# Designing an antibody Fv against molybdopterin-guanine dinucleotide biosynthesis protein A

Bacterial target sequence: MLKDIVAVEPLADHRLRLRFEDGAEGVVALPDLVPFEGVFDPLRDPEVFRQVRVNADLGCIEWPSGADLDGDVLYARITGAKLPEFALEHMASTR

Starting heavy and light variable domains: VH: EVQLVESGGGLVQPGGSLRLSCAASGFTFGYLYTHWVRQAPGKGLEWVGLINEITGYTIYDPKFQDRATISADNSKNTAYLQMNSLRAEDTAVYYCARTNLNSLQYWGQGTLVTVSS VL: DIQMTQSPSSLSASVGDRVTITCRASRDIRYYLNWYQQKPGKAPKVLIYYADLLMEGVPSRFSGSGSGTDYTLTISSLQPEDFATYYCLQTYSDPLTFGQGTKVEIK

In silico complex, binder last:
């Protein structure tokens, strides 16, 4: 059963603290998920990076630049679940 | 209140087998990885392996892979460690732990396994 | 497998001392390192996660630092309740591996 992301906190060094509706919490570094390219390139700037918010309707976190990251992928990352390689390849580029 | 309780420890003969249980309660969130960690008397912590309780996916330290099996029964909110071909060096306190915040945040009290003739 | 080399193996210190414990990973672990405290007869307790983030309820005299392969736990002013054994754990790559531990003893 997929869990909704309910909170995101931007931290130093492009890190994100995440909390999910089931109480699971974890930290990820953005560069470990996606390269700083395309819609993610503006996030190199810490001031832009800090503008992240939860989009509860879509179940994701998003930035004003148009970048977003899927809550399901984030949940799998912080709980230690492995994703199929094709799901990882589609995480950022298919949006 | 979050709790993990191990059970199934005790005295076992060399060459024997053991099945440990890790019963979880008080969690308000979904499935997390459950880990088994052991500690021989007076020694350091040693990671044995883990299970993802949703998918059944398991990982073991290679030194245990041919004689340890980790499983889970989600209807009982319980994970298990089966160890076979026990030797004296397997004498240890065995802990279960659950992940949160990129860490082993929740631990049981441990259960002692003694392998002795 | 990633090897974790923790030093020192033991140290003696007095209340009020600054204590520094280090862990070195055999390759880059990208901040995926935890610090645990264990007292005799008790399960370990996480102090620091993701290299430098303090677990809620842990006193601010504890801090973590480091990057790449080299990580440090610091206790700025040792208290009586801090005499314990400390372990690092890397969570970057399977299998997860602990350092061998550092016993902090009263001088």
């Amino acid at each position: 059963m997929l869990k909704d992301i309910v909170a995101v906190e931007p931290l130093a060094d492009h890190r994100l603290r995440l909390r999910f509706e089931d109480g699971a919490e974890g930290v990820v570094a953005l560069p470990d998920l996606v390269p700083f390219e395309g819609v993610f390139d503006p996030l190199r700037d810490p001031e832009v990076f800090r503008q992240v918010r939860v989009n509860a309707d879509l179940g994701c976190i998003e930035w004003p630049s148009g970048a977003d990251l899927d809550g399901d992928v984030l949940y799998a990352r912080i709980t230690g679940a492995k994703l199929p390689e094709f799901a990882l390849e589609h995480m950022a580029s298919t949006r | 209140e979050v709790q993990l309780v191990e059970s199934g420890g005790g005295l076992v003969q060399p060459g024997g087998s053991l099945r440990l249980s890790c019963a979880a309660s008080g969690f308000t969130f979904g499935y997390l990885y459950t880990h088994w960690v052991r500690q021989a008397p007076g020694k350091g912590l040693e990671w044995v392996g883990l299970i993802n309780e949703i998918t059944g996916y398991t990982i073991y330290d290679p030194k245990f892979q041919d004689r340890a099996t980790i499983s889970a029964d989600n209807s009982k909110n319980t994970a298990y460690l089966q160890m076979n071909s026990l030797r004296a060096e397997d004498t240890a306190v065995y802990y279960c732990a659950r992940t949160n915040l990129n860490s082993l945040q929740y631990w049981g009290q441990g259960t002692l396994v003694t392998v002795s003739s | 497998d990633i090897q974790m080399t923790q030093s020192p193996s033991s140290l003696s210190a007095s209340v009020g001392d600054r204590v520094t414990i280090t862990c070195r990973a055999s390759r880059d672990i990208r901040y995926y390192l935890n610090w645990y405290q264990q007292k005799p007869g008790k399960a370990p307790k996480v102090l620091i996660y993701y290299a430098d983030l303090l677990m809620e309820g842990v006193p601010s005299r504890f801090s973590g630092s480091g990057s790449g392969t080299d990580y440090t736990l610091t206790i700025s002013s040792l208290q009586p309740e801090d005499f314990a054994t400390y372990y690092c754990l890397q969570t970057y790559s399977d299998p997860l591996t602990f350092g061998q531990g550092t016993k902090v003893e009263i001088k």

The site combines target strands (Leu11, Arg15, Arg17 and Gly23 to Ala29), helical residues including Asp32, Tyr75 and Thr79, and a loop from Gly80 to Lys82. Antibody residues are labelled heavy or light, and unlabelled residues belong to the target. Numbering is sequential along each chain.

All structures here are computed, and every statement about binding rests on a prediction for the interface, not a measurement. Each candidate is made from and compared with the baseline, the best design so far.

## Candidate 1

The replacements are heavy phenylalanine 29 to serine, light arginine 30 to tyrosine and light tyrosine 50 to tryptophan. The original residues respectively contact Asp22 and Gly23, form a salt bridge with Asp32, and rest against Arg15 and Val27.

Predicted affinity decreases, and no reliable pose emerges. Losing the salt bridge may contribute, since tyrosine lacks arginine's charge.

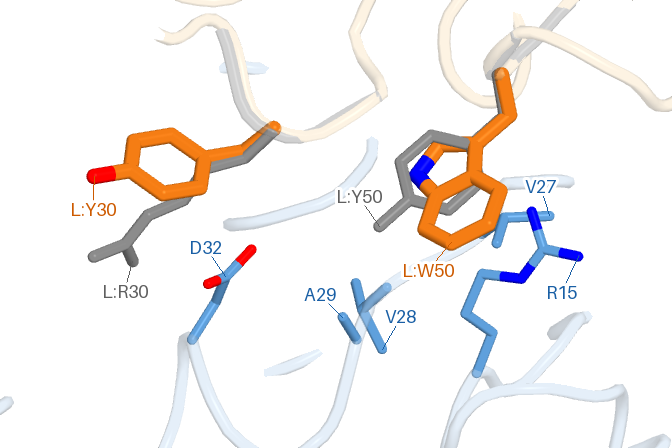
Light Trp50 and Tyr30 are overlaid on the baseline pose near Arg15, Val27 and Asp32, with old side chains gray, new ones orange and target residues blue. Only one of the repeated predictions is pictured each time, with dashes for its possible hydrogen bonds; the text goes by what most predictions agree on, which may be fewer bonds.

## Candidate 2

Heavy tyrosine 33 to proline alters a CDR-H1 residue that lies against Thr79 and Gly80 and hydrogen-bonds to the Gly80 backbone.

This is predicted to stabilize the complex, and the candidate becomes the baseline. Proline only grazes Thr79, but heavy Leu32 now packs against Ala24 and Thr79, while heavy Phe29 loses its packing on Asp22 and Gly23. The smaller, rigid residue probably reseats the loop, with the new packing outweighing the lost contacts.

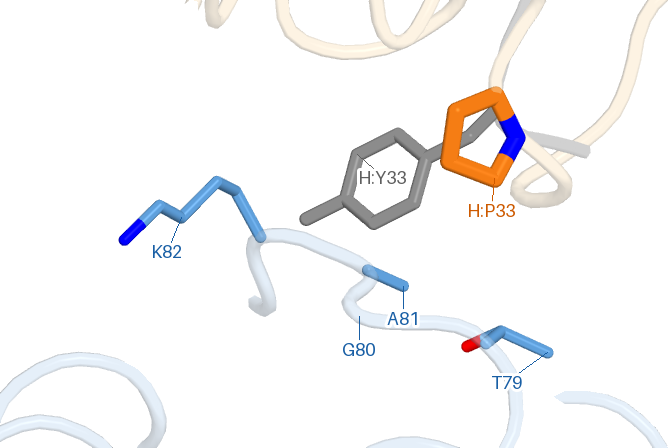
Heavy tyrosine 33 to proline is shown beside Thr79 through Lys82.

## Candidate 3

Heavy asparagine 52 to aspartate accompanies heavy leucine 101 to serine and light leucine 53 to glutamate. The asparagine has no stable contact. Heavy Leu101 packs against Glu25 and pairs with its backbone, and light Leu53 covers Leu11 and Val27.

Predicted affinity decreases sharply, leaving no dependable pose. Serine offers less packing surface, and glutamate brings charge to a hydrophobic patch, so either could be responsible.

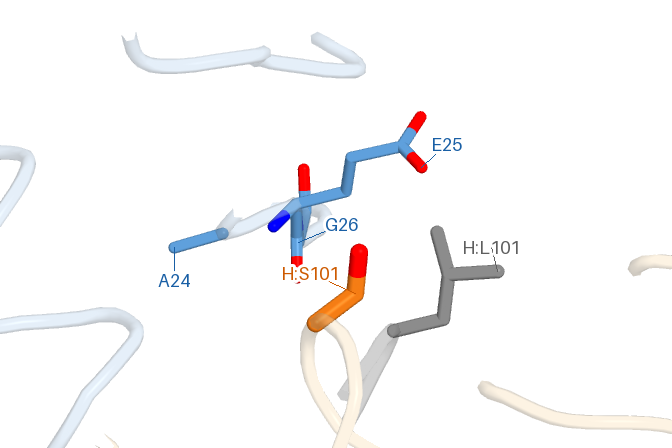
Heavy leucine 101 to serine is overlaid on the baseline pose near Glu25.

## Candidate 4

Heavy leucine 32 to histidine changes the side chain resting on Ala24 and Thr79.

The replacement is predicted to destabilize the complex. Histidine makes no lasting contact, and heavy Tyr31 and Asn100 lose some packing, although light Tyr32 gains a hydrogen bond to Asp32. A flat, polar ring probably fits these methyl-bearing residues less well than leucine.

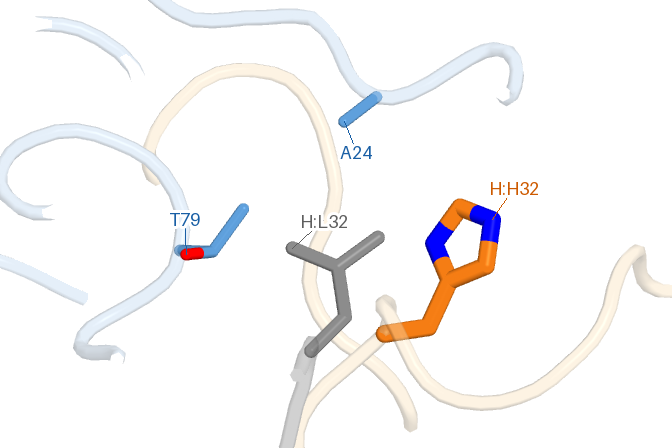
Heavy leucine 32 to histidine appears with Ala24 and Thr79.

## Candidate 5

Heavy asparagine 102 to threonine affects a CDR-H3 residue that touches Val27 and hydrogen-bonds to its backbone.

Predicted affinity decreases greatly, and the pose becomes uncertain. Threonine is polar too, but its short, branched side chain may be unable to reach the strand as an amide does.

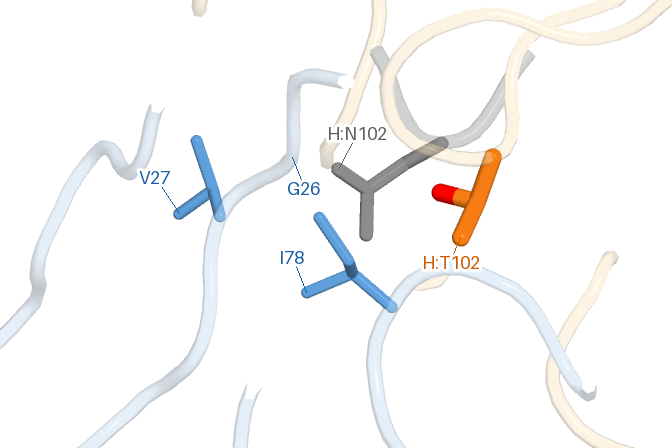
Heavy asparagine 102 to threonine is overlaid on the baseline pose near Gly26 and Val27.

## Candidate 6

The heavy chain takes three replacements: tyrosine 57 to threonine, leucine 101 to arginine and asparagine 102 to leucine. The originals contact Lys82, Glu25 and Val27, respectively.

Together they are predicted to destabilize the complex severely, with no credible pose. Arginine could in principle pair with Glu25, but leucine has no side-chain hydrogen-bonding group, which may be the greater cost.

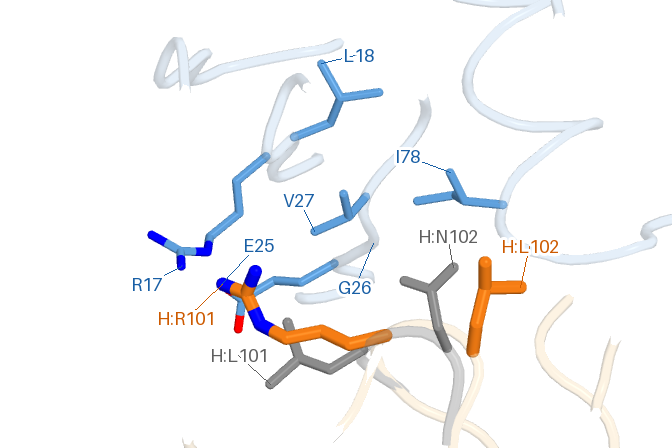
Heavy Arg101 and Leu102 are overlaid on the baseline pose beside Glu25 through Val27.

## Candidate 7

Heavy isoleucine 54 to tyrosine enlarges a CDR-H2 residue with no consistent target contact.

Predicted affinity is essentially unchanged, so the baseline stays. Tyrosine reaches Leu2, and heavy Tyr31 exchanges Leu2 and Ala81 for Lys3, while heavy Leu32 leaves Thr79. The gains and losses appear to cancel.

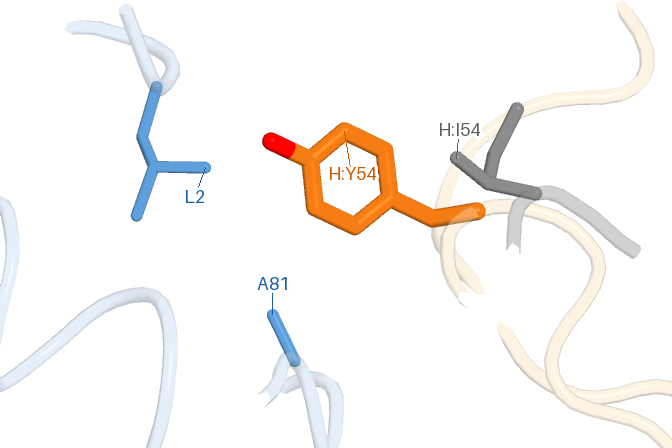
Heavy isoleucine 54 to tyrosine is shown with Leu2 and Ala81.

## Candidate 8

Heavy asparagine 102 to glycine removes the side chain that meets Val27.

A large decrease in predicted affinity follows, without a trustworthy pose. Since threonine also fares badly, the position seems to need asparagine's particular reach and hydrogen bonding. Glycine may additionally loosen the loop.

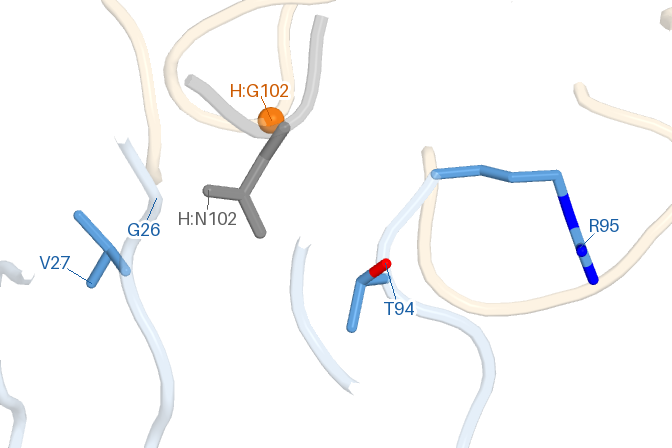
Heavy asparagine 102 to glycine is shown with Gly26, Val27, Thr94 and Arg95.

## Candidate 9

Heavy asparagine 52 to aspartate, at a position without stable contact, joins light tyrosine 49 to arginine and light tyrosine 50 to proline. The first tyrosine, a framework residue, hydrogen-bonds to Arg17, and the second lies on Arg15 and Val27.

The set is predicted to destabilize the complex strongly and gives no reliable pose. Plausibly, the new arginine repels the target's arginines while proline removes aromatic packing.

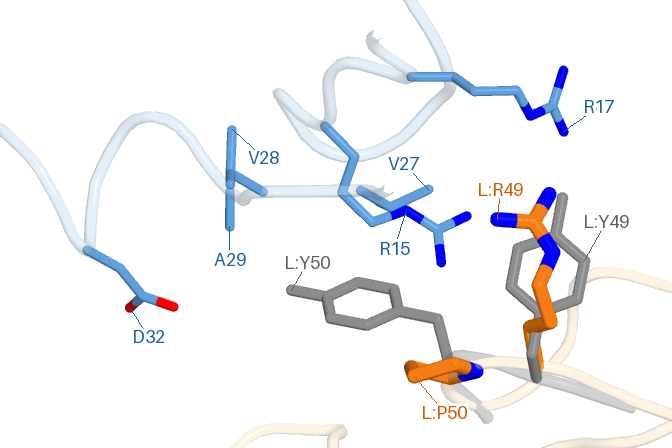
Light Arg49 and Pro50 are overlaid on the baseline pose near Arg15, Arg17 and Val27.

## Candidate 10

Heavy tyrosine 31 to serine shortens a residue touching Leu2, Tyr75, Thr79 and Ala81.

Predicted affinity holds about level, and the baseline is retained. Serine keeps the Tyr75 and Thr79 contacts, though heavy Asn102 loses its packing on Val27. The ring's additional reach apparently contributes little.

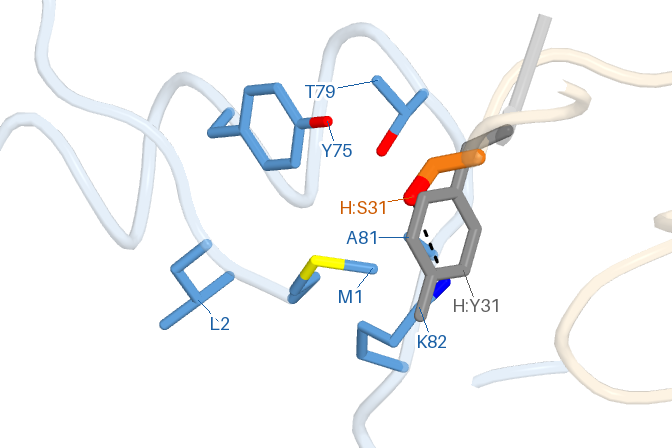
Heavy tyrosine 31 to serine is shown with Leu2, Tyr75, Thr79 and Ala81.

## Candidate 11

Here the heavy replacements are tyrosine 31 to phenylalanine, proline 33 to valine and asparagine 102 to tryptophan. The first two originals touch Thr79, the proline only lightly, and the third bonds to the Val27 backbone.

Predicted affinity decreases steeply, and no convincing pose remains. Losing heavy Asn102 is a likely cause, given the single replacements there, but the other two may contribute.

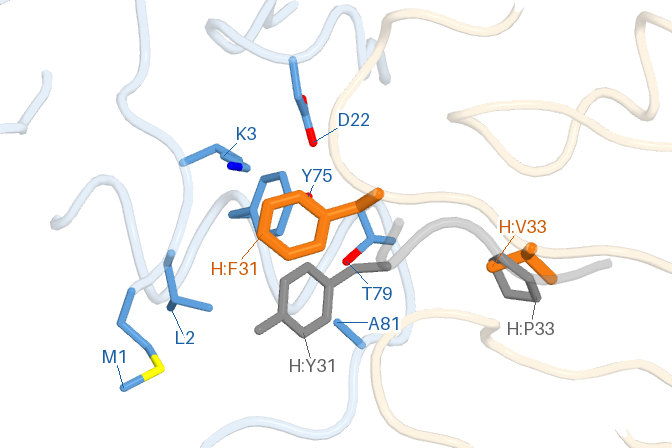
Heavy Phe31 and Val33 are overlaid on the baseline pose near Leu2, Tyr75 and Thr79.

## Candidate 12

This candidate combines heavy leucine 32 to glutamate, heavy tyrosine 57 to tryptophan and light tyrosine 50 to phenylalanine. The originals pack against Ala24 and Thr79, against Lys82, and against Arg15 and Val27, respectively.

Major destabilization of the complex is predicted, with the pose unresolved. Both aromatic replacements keep a ring, so suspicion falls mainly on the charge introduced at a nonpolar contact.

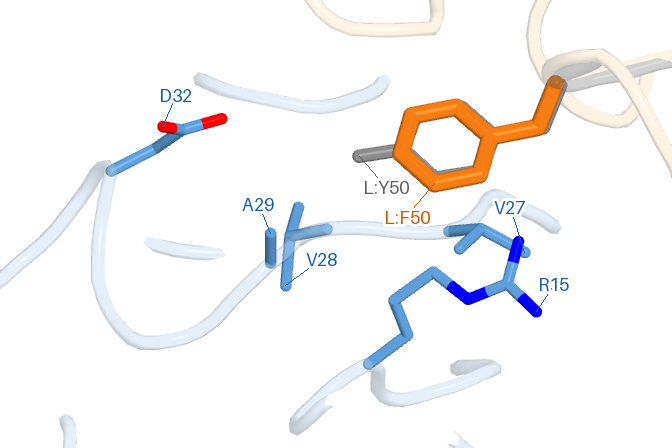
Light tyrosine 50 to phenylalanine is overlaid on the baseline pose near Arg15, Val27 and Ala29.

## Candidate 13

Heavy asparagine 52 to glutamine and heavy isoleucine 54 to tyrosine come with light tyrosine 32 to aspartate. Neither heavy residue has a stable contact, and the light tyrosine merely brushes Asp32 and Arg77.

Predicted affinity increases greatly, and all three replacements enter the baseline. Heavy Gln52 hydrogen-bonds to the Gly80 backbone and packs against Ala81, and light Tyr50 gains a hydrogen bond to the Ala29 backbone. Heavy Tyr54 and light Asp32 make no lasting contact. Glutamine's extra methylene plausibly brings its amide within reach of the loop, but its contribution is not isolated.

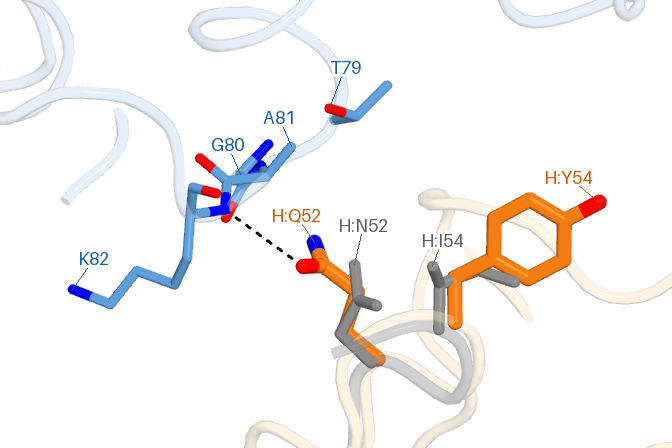
Heavy Gln52 and Tyr54 are shown beside Thr79 through Lys82.

## Candidate 14

Three heavy replacements are combined: leucine 32 to histidine, glutamate 53 to isoleucine and tyrosine 57 to glutamate. The leucine touches Ala24 and Thr79, the original glutamate has no stable partner, and the tyrosine rests on Lys82.

Predicted affinity decreases. Heavy Glu57 forms a salt bridge with Lys82, and heavy His32 touches Thr79 and hydrogen-bonds to Tyr75. However, the Ala24 packing disappears, as do hydrogen bonds from heavy Asn100 to Gly23 and light Tyr50 to Ala29. These losses along the strand may outweigh the gains.

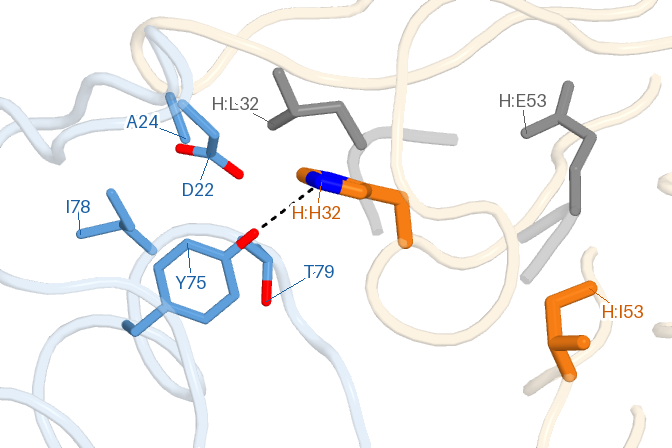
Heavy His32 and Ile53 appear with Ala24, Tyr75 and Thr79.

## Candidate 15

Heavy leucine 32 to histidine is now tested alone on the current baseline, where leucine still meets Ala24 and Thr79.

It is again predicted to destabilize the complex. Histidine finds no steady partner, and heavy Asn100 loses its hydrogen bond to the Gly23 backbone. Leucine's packing may therefore also help position CDR-H3.

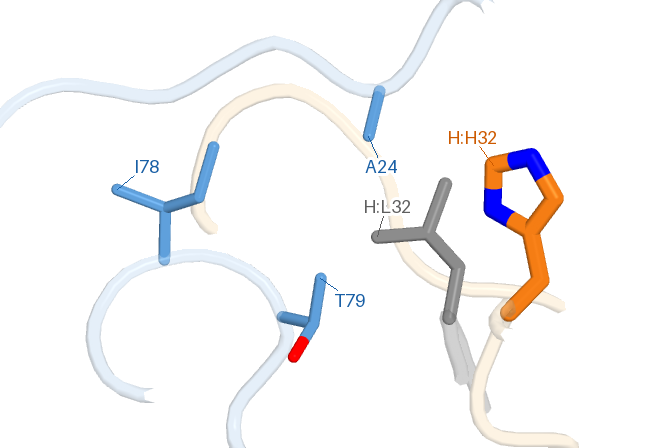
Heavy leucine 32 to histidine is shown with Ala24, Ile78 and Thr79.

## Candidate 16

Heavy leucine 32 to histidine is joined by heavy glutamate 53 to isoleucine and heavy glutamine 105 to alanine. Only the leucine has consistent target contacts, with Ala24 and Thr79.

Predicted affinity decreases drastically, and no reliable pose is found. The drop exceeds that for histidine alone, suggesting that the other positions matter indirectly, perhaps through loop shape.

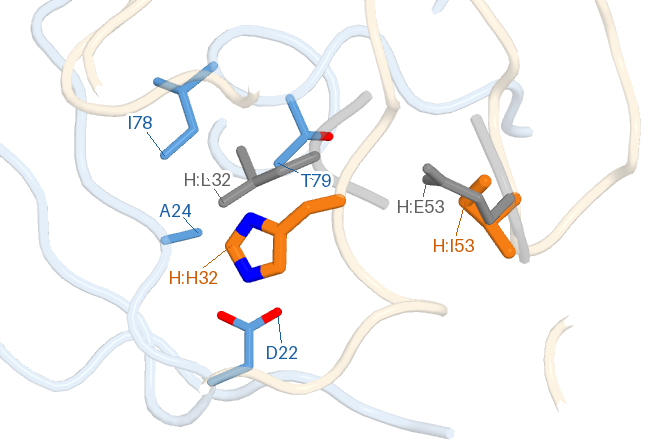
Heavy His32 and Ile53 are overlaid on the baseline pose near Ala24 and Thr79.

## Candidate 17

Heavy threonine 99 to isoleucine changes a CDR-H3 residue without stable target contact.

The complex is predicted to be destabilized. Isoleucine also stays clear of the target, while heavy Tyr31 gains packing on Met1 and heavy Asn100 on Ala24. These contacts do not explain the decrease.

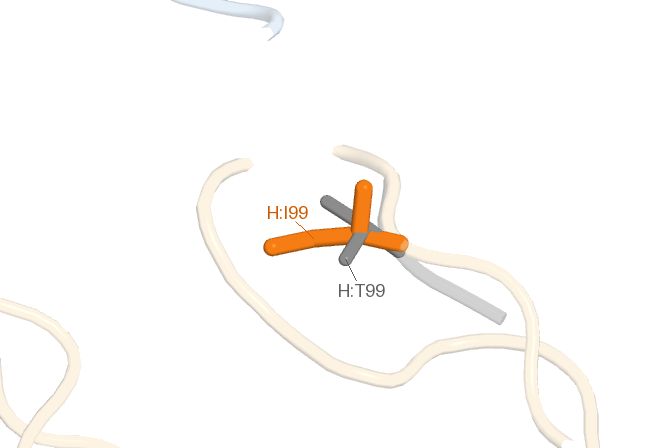
Heavy threonine 99 to isoleucine is shown, with no target residue close enough to draw.

## What the predictions favor

Candidate 13 is the best design overall. It carries heavy Pro33, Gln52 and Tyr54 and light Asp32. Its predicted affinity is far above that of the start, although confidence in the modelled interface is moderate.

Final sequences: VH: EVQLVESGGGLVQPGGSLRLSCAASGFTFGYLPTHWVRQAPGKGLEWVGLIQEYTGYTIYDPKFQDRATISADNSKNTAYLQMNSLRAEDTAVYYCARTNLNSLQYWGQGTLVTVSS VL: DIQMTQSPSSLSASVGDRVTITCRASRDIRYDLNWYQQKPGKAPKVLIYYADLLMEGVPSRFSGSGSGTDYTLTISSLQPEDFATYYCLQTYSDPLTFGQGTKVEIK

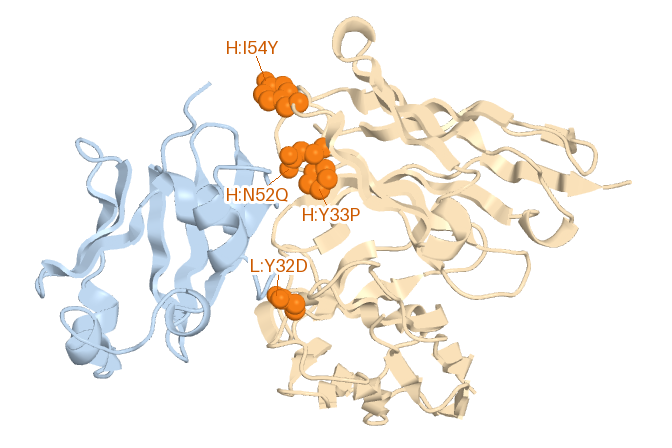
The final complex has the target in pale blue, the antibody in pale orange and side chains differing from the start as orange spheres.

The predictions favor hydrogen bonding to the target's backbone. Heavy Asn100, Leu101 and Asn102 engage the strand from Gly23 to Val27, and heavy Asn102 tolerates neither replacement tested alone. Aliphatic packing by heavy Leu32 suits Ala24 and Thr79. Compact proline is preferred to tyrosine at heavy position 33, and a long amide at heavy position 52 reaches Gly80. Side-chain size seems to matter little at heavy positions 31 and 54.

On the light chain, the favored model pairs Arg30 with target Asp32 and Asp52 with target Arg15. Light Tyr49 and Tyr50 hydrogen-bond to Arg17 and Ala29, and light Leu53 covers Leu11 and Val27. None of these is tested individually, so the evidence is weaker.

The predictions discourage replacing heavy Asn102, putting histidine at heavy position 32 or isoleucine at heavy position 99, and, more tentatively, introducing charge at hydrophobic contacts or trading hydrogen bonds along the strand for a peripheral salt bridge.